A tryptophan in a short helix, just after a three-residue loop, is the landmark of this site: a large aromatic side chain that can both pack and hydrogen-bond. It belongs to the target, a DUF4406 domain-containing protein. The binder is a small helical protein of 75 residues.

Target sequence: MRLFVIGPVTGIEDNNRPAFEAAARELHEALGCAVEIPHDTVPPDATWDAAMRLSIRAMMACDAVAMLDGWQGSRGASLEYNLAWDVGLGAKPVGWWLMQPRQVTPPPPCT

Starting binder sequence: MAKSKEEQASEIIEMFAKFGPDLIDEKKMKKIVKKAKGKSRKERDKIWDEWIKNKDKSKKNYLRDFKEEIDKVFD

The landmark is target Trp71, and the loop before it is Leu68, Asp69 and Gly70. Around them lie Met67 and the strand residues Ala91, Lys92 and Pro93. One neighbouring helix offers Tyr81, Asn82, Trp85 and Asp86, and another offers Val94, Gly95, Trp96 and Met99. The site is therefore rich in aromatic surface, with charge at Lys92, Asp69 and Asp86.

The binder meets it with two elements. The end of helix 1 and the loop after it (Met15, Phe19, Leu23) face Trp71, Pro93 and Trp96. Helix 4 (Lys57 to Glu69) runs along Tyr81, Trp85, Lys92 and Trp96.

The structures are computed, and every effect on binding is read from how a structure prediction model scores the interface; nothing here was measured. Each design is compared with the current lead, which at first is the starting binder.

## Design 1: Glu11→Ala with Asp65→Tyr

Binder Glu11, in helix 1, has no steady contact with the target. Asp65, in helix 4, hydrogen-bonds to Tyr81, packs against Trp85 and forms a salt bridge with Lys92. The pair of swaps is predicted to be damaging, and the lead stays. The model gives no dependable placement for the variant, so there are no new contacts to read. One possible reason is that tyrosine lacks the negative charge that paired with Lys92, though the two swaps are not separated.

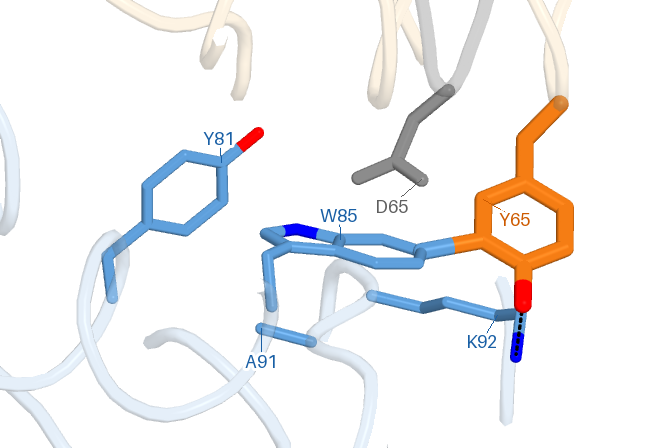
Close-up of Asp65→Tyr near target Tyr81, Trp85, Ala91 and Lys92, with the old side chain gray, the new one orange and the target's residues blue. These views use one predicted model apiece and draw its polar contacts as dashes; the text goes by what most predictions agree on, which may be fewer bonds.

## Design 2: Met15→Ile

Met15, in helix 1, packs against Pro93, Gly95 and Trp96 of the target. With isoleucine in its place, the design is less likely to bind, by the model, and the lead is unchanged. No reliable pose comes with this result. Both side chains are greasy and similar in size, so simple chemistry does not explain the drop.

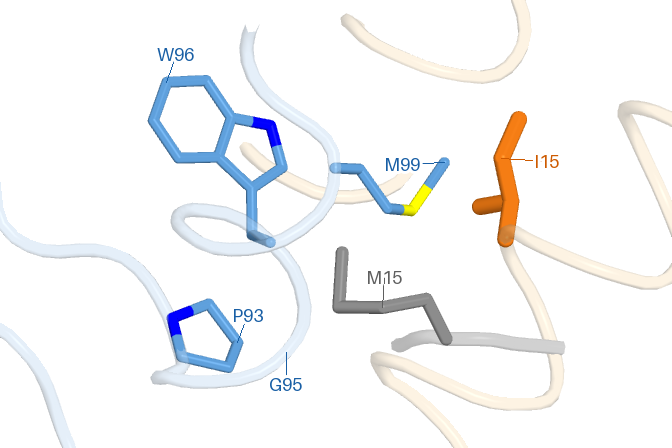
Close-up of Met15→Ile near target Pro93, Gly95, Trp96 and Met99.

## Design 3: Phe19→Asn with Gly20→Ala

Phe19, at the end of helix 1, packs against Leu68, Asp69, Pro93, Val94 and Gly95, and its backbone hydrogen-bonds to Trp71. Gly20, next in the loop, only grazes Gln72. Together the swaps are predicted to boost binding by a large margin, and this design becomes the current lead.

The Asn19 side chain now hydrogen-bonds to the backbone of Met67 and Leu68. The residue also hydrogen-bonds to Asp69 and Trp71, pairs backbone to backbone with Gly70, and keeps its packing on Pro93. Ala20 packs against Trp71 and Gln72, while Lys57 loses its packing on Asn82. A polar amide probably suits this loop better than a phenyl ring, but Ala20 may share the credit.

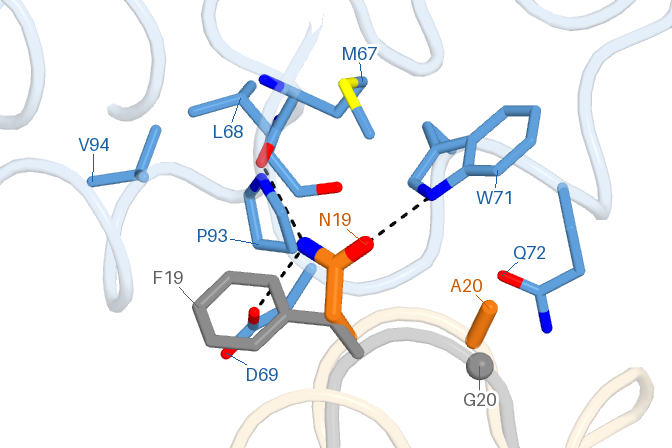
Close-up of Phe19→Asn and Gly20→Ala near target Met67, Leu68, Asp69, Trp71, Gln72, Pro93 and Val94.

## Design 4: Tyr62→Ala with Glu69→Leu

Tyr62, in the middle of helix 4, packs against Met67, Trp71, Tyr81 and Pro93, with a backbone hydrogen bond to Tyr81. Glu69, further along, hydrogen-bonds to Trp96 and packs on it. This double swap is predicted to be severely damaging, so the lead holds. The model cannot place the variant with confidence. Alanine removes a large aromatic surface and leucine removes a charged, hydrogen-bonding group; either loss, or both, could be responsible.

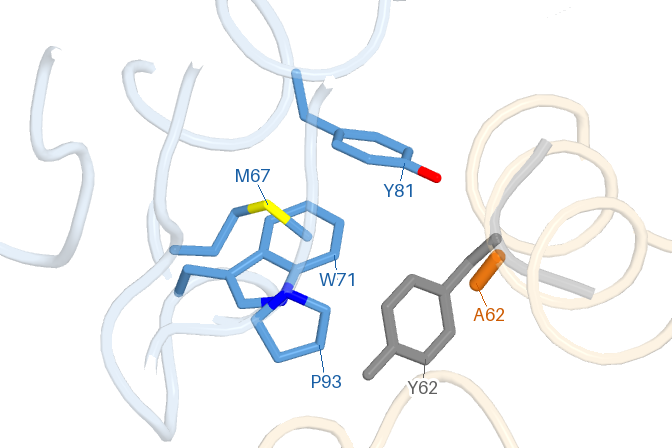
Close-up of Tyr62→Ala, with the variant laid onto the earlier design's pose, near target Met67, Trp71, Tyr81 and Pro93.

## Design 5: Met15→Ile, on the newer lead

This is the swap of design 2, now made beside Asn19 and Ala20. Met15 still packs against Pro93, Gly95 and Trp96. Here the change is predicted to be advantageous, and the design takes over as the current lead. Ile15 keeps all three contacts and adds Met99, which suggests a slightly wider greasy contact. The same swap has now gone both ways, so its predicted value depends on the residues around it.

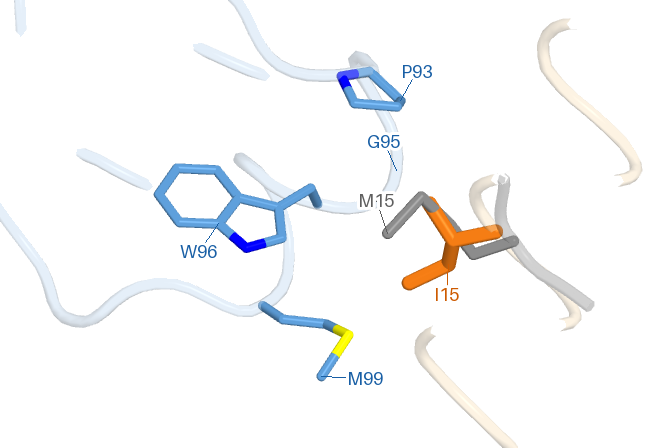
Close-up of Met15→Ile in the newer lead, near target Pro93, Gly95, Trp96 and Met99.

## Design 6: Ser58→Asn

Ser58, near the start of helix 4, hydrogen-bonds to target Asn82. The swap to asparagine is predicted to be tolerated, with binding about level, and the lead is kept. Asn58 makes only a glancing contact with Asn82, and the hydrogen bond is gone. That bond therefore probably contributes little.

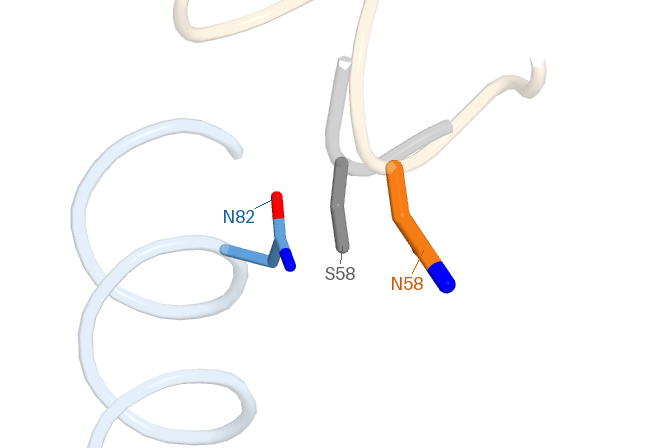
Close-up of Ser58→Asn near target Asn82.

## Design 7: Glu11→Tyr with Asn19→Ile

In the current lead Glu11 packs against Met99, while Asn19 holds its network of hydrogen bonds to Met67, Leu68, Asp69, Gly70 and Trp71 and packs on Pro93. Changing both is predicted to diminish binding greatly, and the lead remains. No trustworthy pose emerges. An isoleucine side chain cannot hydrogen-bond, which would cost much of the network at position 19, but the part played by Tyr11 is unknown.

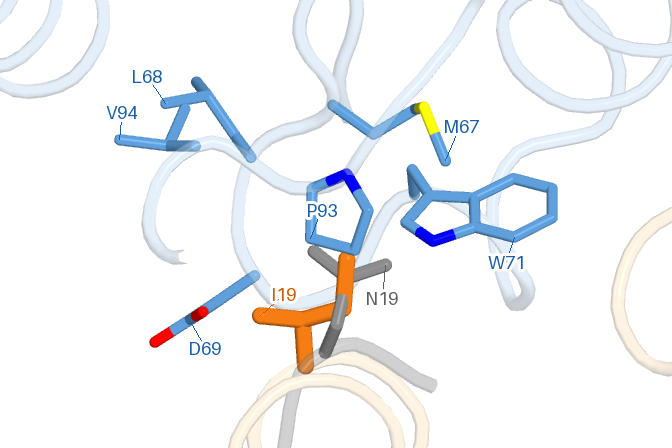
Close-up of Asn19→Ile near target Met67, Leu68, Asp69, Trp71, Pro93 and Val94.

## Design 8: Leu23→Phe

Leu23, in the loop after helix 1, packs against Trp71 and Gln72. Phenylalanine at this position is about as likely to bind, by the model, and the lead does not change. Phe23 touches the same two residues. Nearby, Tyr62 gains packing on Pro93 while Ala20 loses Trp71. Either greasy side chain seems to serve here.

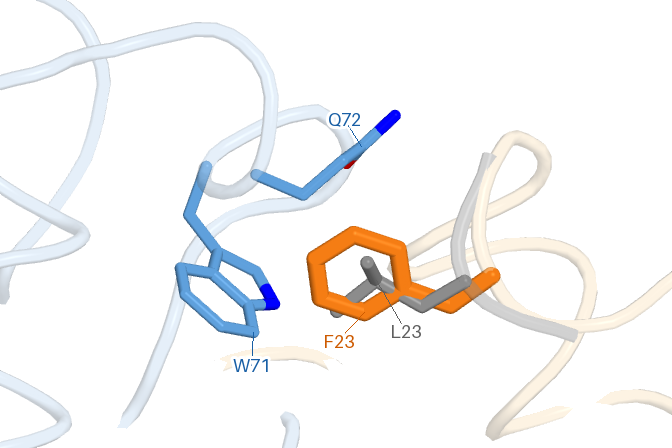
Close-up of Leu23→Phe near target Trp71 and Gln72.

## Design 9: Arg64→Glu with Glu69→Asp

Arg64, in helix 4, packs against Trp85. Glu69 now forms a salt bridge with Lys92 as well as hydrogen-bonding to Trp96 and packing on it. The two swaps together are predicted to be tolerated, with no real change, and the lead stands. Glu64 still packs on Trp85. Asp69 keeps the salt bridge and the hydrogen bond but loses the packing. Keeping the negative charge at 69 is a plausible reason for the level result.

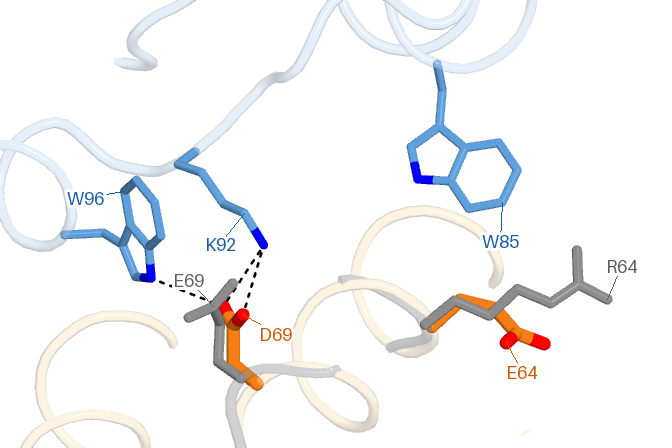
Close-up of Arg64→Glu and Glu69→Asp near target Trp85, Lys92 and Trp96.

## Design 10: Tyr62→Gln

Tyr62 packs against Met67, Trp71 and Tyr81, and its backbone hydrogen-bonds to Tyr81. Glutamine alone at this position is predicted to be damaging, and the lead is retained. The backbone hydrogen bond survives, but all the packing disappears. Since this swap stands alone, it points to the aromatic side chain as the likely source of Tyr62's value.

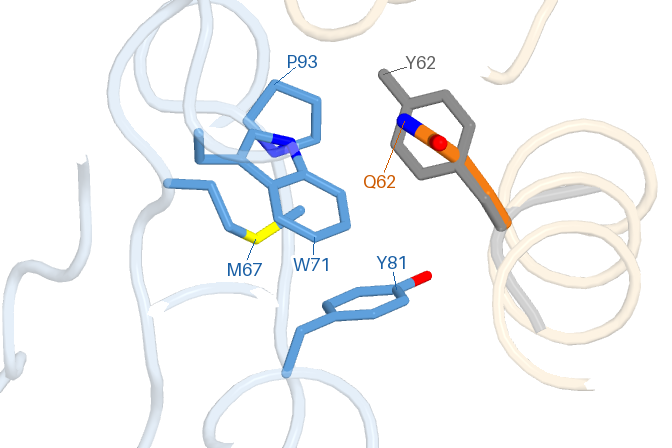
Close-up of Tyr62→Gln near target Met67, Trp71, Tyr81 and Pro93.

## Design 11: Asp25→Ser with Asp65→Asn

Asp25 lies in a loop with no steady target contact. Asp65 hydrogen-bonds to Tyr81 and packs against Trp85. With both changed, the design is more likely to bind, by the model, and becomes the current lead.

Asn65 keeps those contacts and adds hydrogen bonds to Lys92 and to the backbone of Ala91. Not everything improves: Lys72 comes near the like-charged Lys92, Asn61 loses its packing on Tyr81, and Tyr62 loses its backbone hydrogen bond there. The extra hydrogen bonds of Asn65 may explain the gain, but Ser25 came with them and cannot be ruled out.

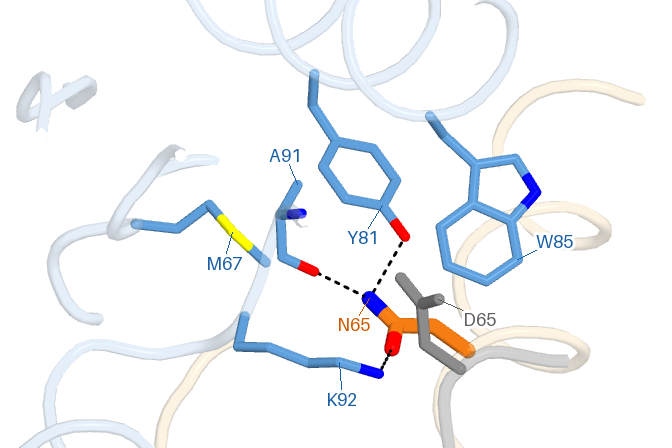
Close-up of Asp65→Asn near target Met67, Tyr81, Trp85, Ala91 and Lys92.

## Design 12: Trp51→Val with Asn65→Asp

Trp51, in helix 3, does not touch the target. Asn65 has the hydrogen bonds to Tyr81, Lys92 and the Ala91 backbone just described, plus packing on Trp85. This combination is predicted to be tolerated, level with the lead, which stays in place. Asp65 gives up Lys92 and Ala91 but hydrogen-bonds to Tyr81 and Trp85. Asn61 and Tyr62 regain contacts with the Tyr81 helix, and Lys72 moves away from Lys92. Gains and losses may simply balance, and Val51 could be hiding an effect at 65.

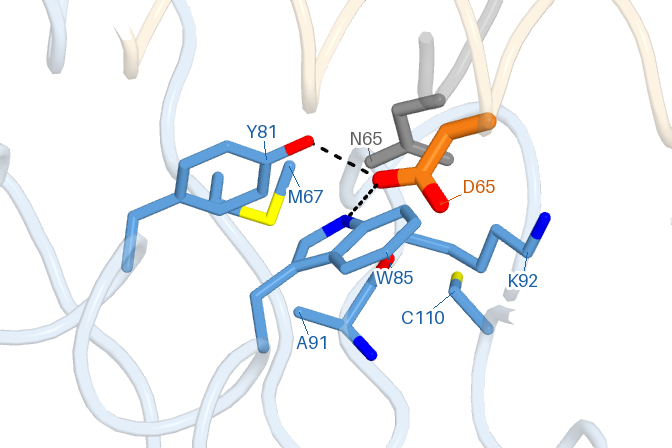
Close-up of Asn65→Asp near target Met67, Tyr81, Trp85, Ala91, Lys92 and Cys110.

## Design 13: Ser58→Gly with Glu69→Tyr

Ser58 now makes only a faint contact with Asn82. Glu69 packs against Lys92 and Trp96, with a salt bridge to the first and a hydrogen bond to the second. The double swap is predicted to be highly damaging, and the lead survives. The variant's position is too uncertain to interpret. Tyrosine cannot replace the charge facing Lys92, a likely part of the problem, although glycine in a helix can also be unfavourable.

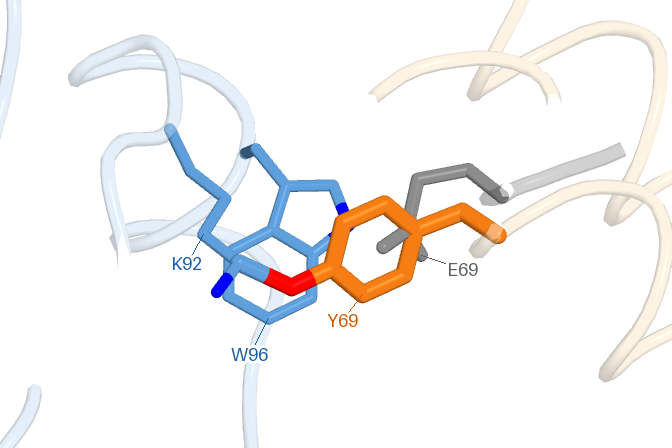
Close-up of Glu69→Tyr near target Lys92 and Trp96.

## Design 14: Asn19→Thr with Glu69→Asp

Asn19 hydrogen-bonds to Asp69, Trp71 and the backbone of Met67, pairs with the backbone of Gly70, and packs on Pro93. Glu69 has the contacts listed in design 13. Together these swaps are predicted to diminish binding, and the lead is not replaced.

Thr19 keeps only the Gly70 pairing and the Pro93 packing. Asp69 retains its salt bridge to Lys92 and its contacts with Trp96. Elsewhere, Lys18 loses Asp69 of the target, Asn65 packs on Lys92, and Lys72 no longer crowds that lysine. The hydrogen bonds lost at 19 are the likelier cause, though the pair leaves some doubt.

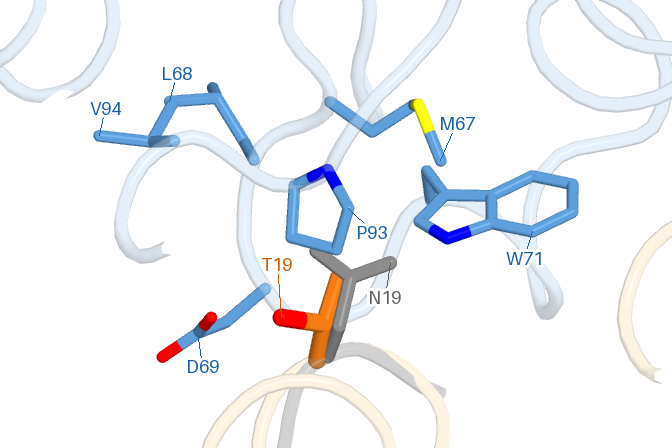
Close-up of Asn19→Thr near target Met67, Leu68, Asp69, Trp71, Pro93 and Val94.

## Design 15: Asn19→His

The same Asn19 network is in place, and this time position 19 changes alone. Histidine is predicted to be strongly damaging, and the lead continues. His19 packs against Met67, Leu68, Trp71 and Pro93 and still hydrogen-bonds to Asp69 and Trp71. It loses the hydrogen bonds to the backbone of Met67 and Gly70. Glu11, Lys18 and Ala20 each lose a contact too. More packing does not make up for this, perhaps because the larger ring fits less well beside the loop.

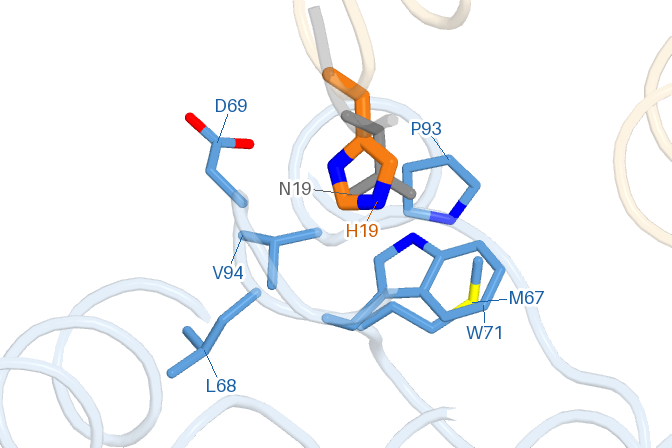
Close-up of Asn19→His near target Met67, Leu68, Asp69, Trp71, Pro93 and Val94.

## Design 16: Arg64→Gln with Glu68→Asp

Arg64 packs against Trp85, and Glu68, also in helix 4, forms a salt bridge with Lys92. Swapping both is predicted to be tolerated, leaving binding about even and the lead as it was. Gln64 still packs on Trp85, while Asp68 loses the salt bridge and only brushes Trp85. Glu69 also pairs with Lys92 in the lead, which may make the charge at 68 partly redundant.

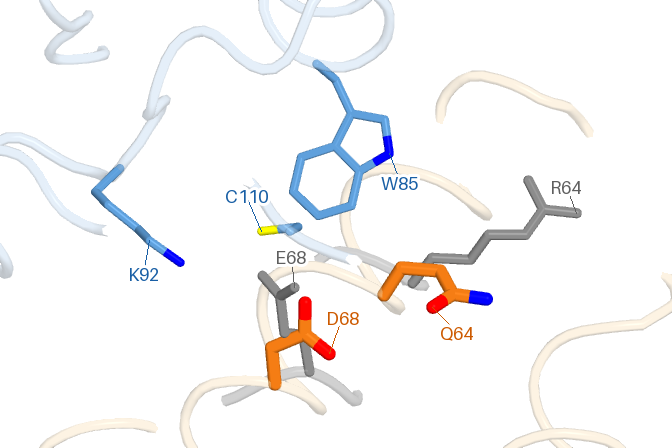
Close-up of Arg64→Gln and Glu68→Asp near target Trp85, Lys92 and Cys110.

## Design 17: Lys18→Leu with Arg64→Asn

Lys18, in helix 1, packs against target Asp69, and Arg64 packs against Trp85. The model sees no meaningful difference with both changed: the swaps are predicted to be tolerated, and the lead stays put. Leu18 still packs on Asp69, and Asn64 has little contact with Trp85. Neither original side chain appears essential, at least when the two change together.

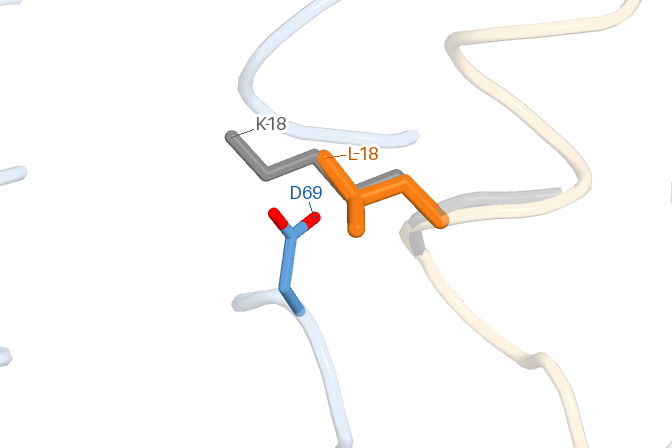
Close-up of Lys18→Leu near target Asp69.

## Design 18: Trp51→Leu

Trp51 sits in helix 3, away from the target. Leucine here is predicted to be advantageous, and the design becomes the current lead. Leu51 does not touch the target either. At the interface, Glu68 gains packing on Trp85, and Lys72 no longer sits close to Lys92. These small shifts do not clearly explain the gain; an effect within the binder's own fold is possible but not shown.

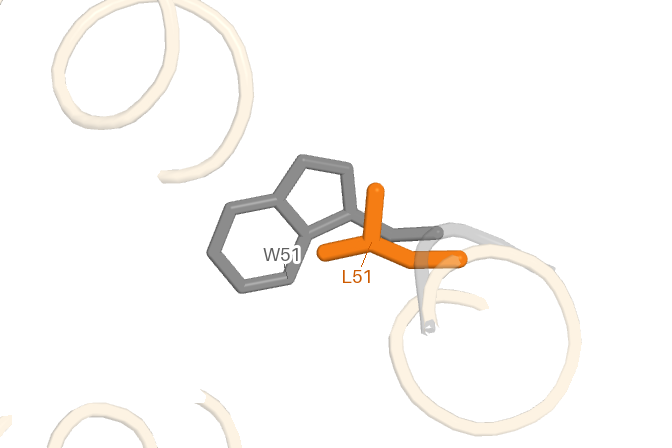
Close-up of Trp51→Leu, where no target residue is close enough to be drawn.

## Design 19: Lys28→Glu

Lys28, in helix 2, has no steady contact with the target. Reversing its charge is predicted to be tolerated, with binding essentially unchanged, so the lead is kept. Glu28 makes no steady contact either, and the only shift is that Asn61 packs on Tyr81. A position this far from the interface would be expected to matter little.

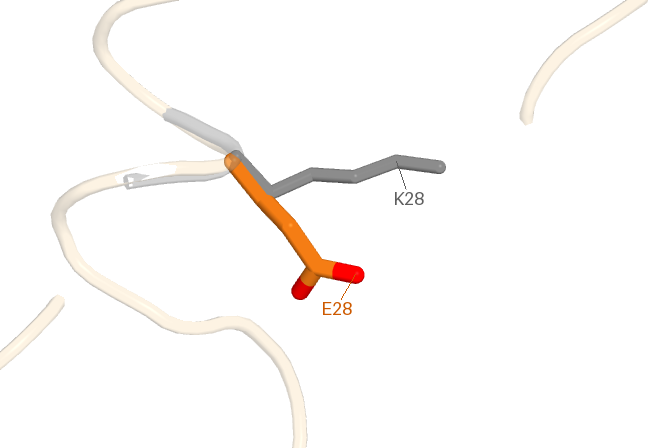
Close-up of Lys28→Glu, where no target residue is close enough to be drawn.

## The final design

The best design is the lead from design 18. It carries Met15→Ile, Phe19→Asn, Gly20→Ala, Asp25→Ser, Trp51→Leu and Asp65→Asn, and is predicted to bind far better than the starting binder.

Final binder sequence: MAKSKEEQASEIIEIFAKNAPDLISEKKMKKIVKKAKGKSRKERDKIWDELIKNKDKSKKNYLRNFKEEIDKVFD

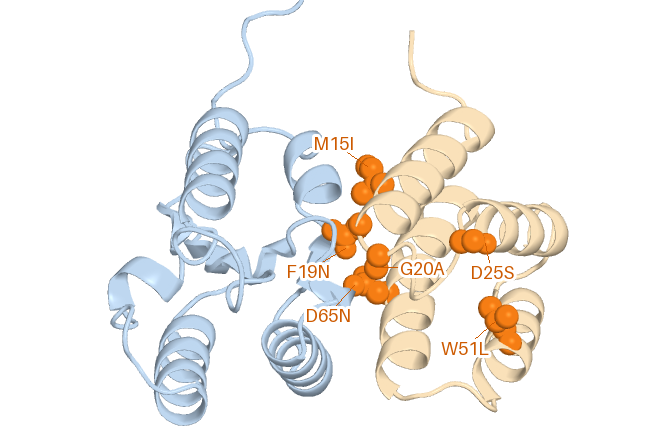
The whole final complex, with the target pale blue, the binder pale orange and the side chains that differ from the start shown as orange spheres.

## What this target wants from a binder

The predictions favor a small polar side chain at binder position 19, facing the loop before Trp71. Asparagine hydrogen-bonds there and still packs on Pro93. Histidine alone is predicted to be much worse, and phenylalanine, isoleucine and threonine also rank lower, though each was compared alongside a second change.

Position 62 calls for a large aromatic side chain against Met67 and Trp71. Glutamine alone loses that packing and is predicted to weaken binding, and alanine fares badly in a pair.

Position 69 appears to need a negative charge for Lys92, with hydrogen bonding to Trp96. Aspartate is tolerated in one pair, while leucine and tyrosine appear only in pairs predicted to be strongly damaging. Position 65 accepts Asn or Asp beside Tyr81 and Trp85; tyrosine there belongs to a damaging pair.

Position 15 wants a greasy side chain for Pro93 and Trp96, with isoleucine favored only once Asn19 and Ala20 are present. Position 23 takes leucine or phenylalanine equally well against Trp71.

Positions 18, 64 and 68 look forgiving in the combinations tried, as does 58 when serine becomes asparagine. Position 51 shows that a residue away from the target can still shift the prediction.

The things to avoid, then, are greasy or bulky side chains at 19, loss of the aromatic at 62, and loss of the acid at 69. It also pays to retest a swap when its neighbours change. All of this is what the model favors, and whether any of these designs binds remains unknown.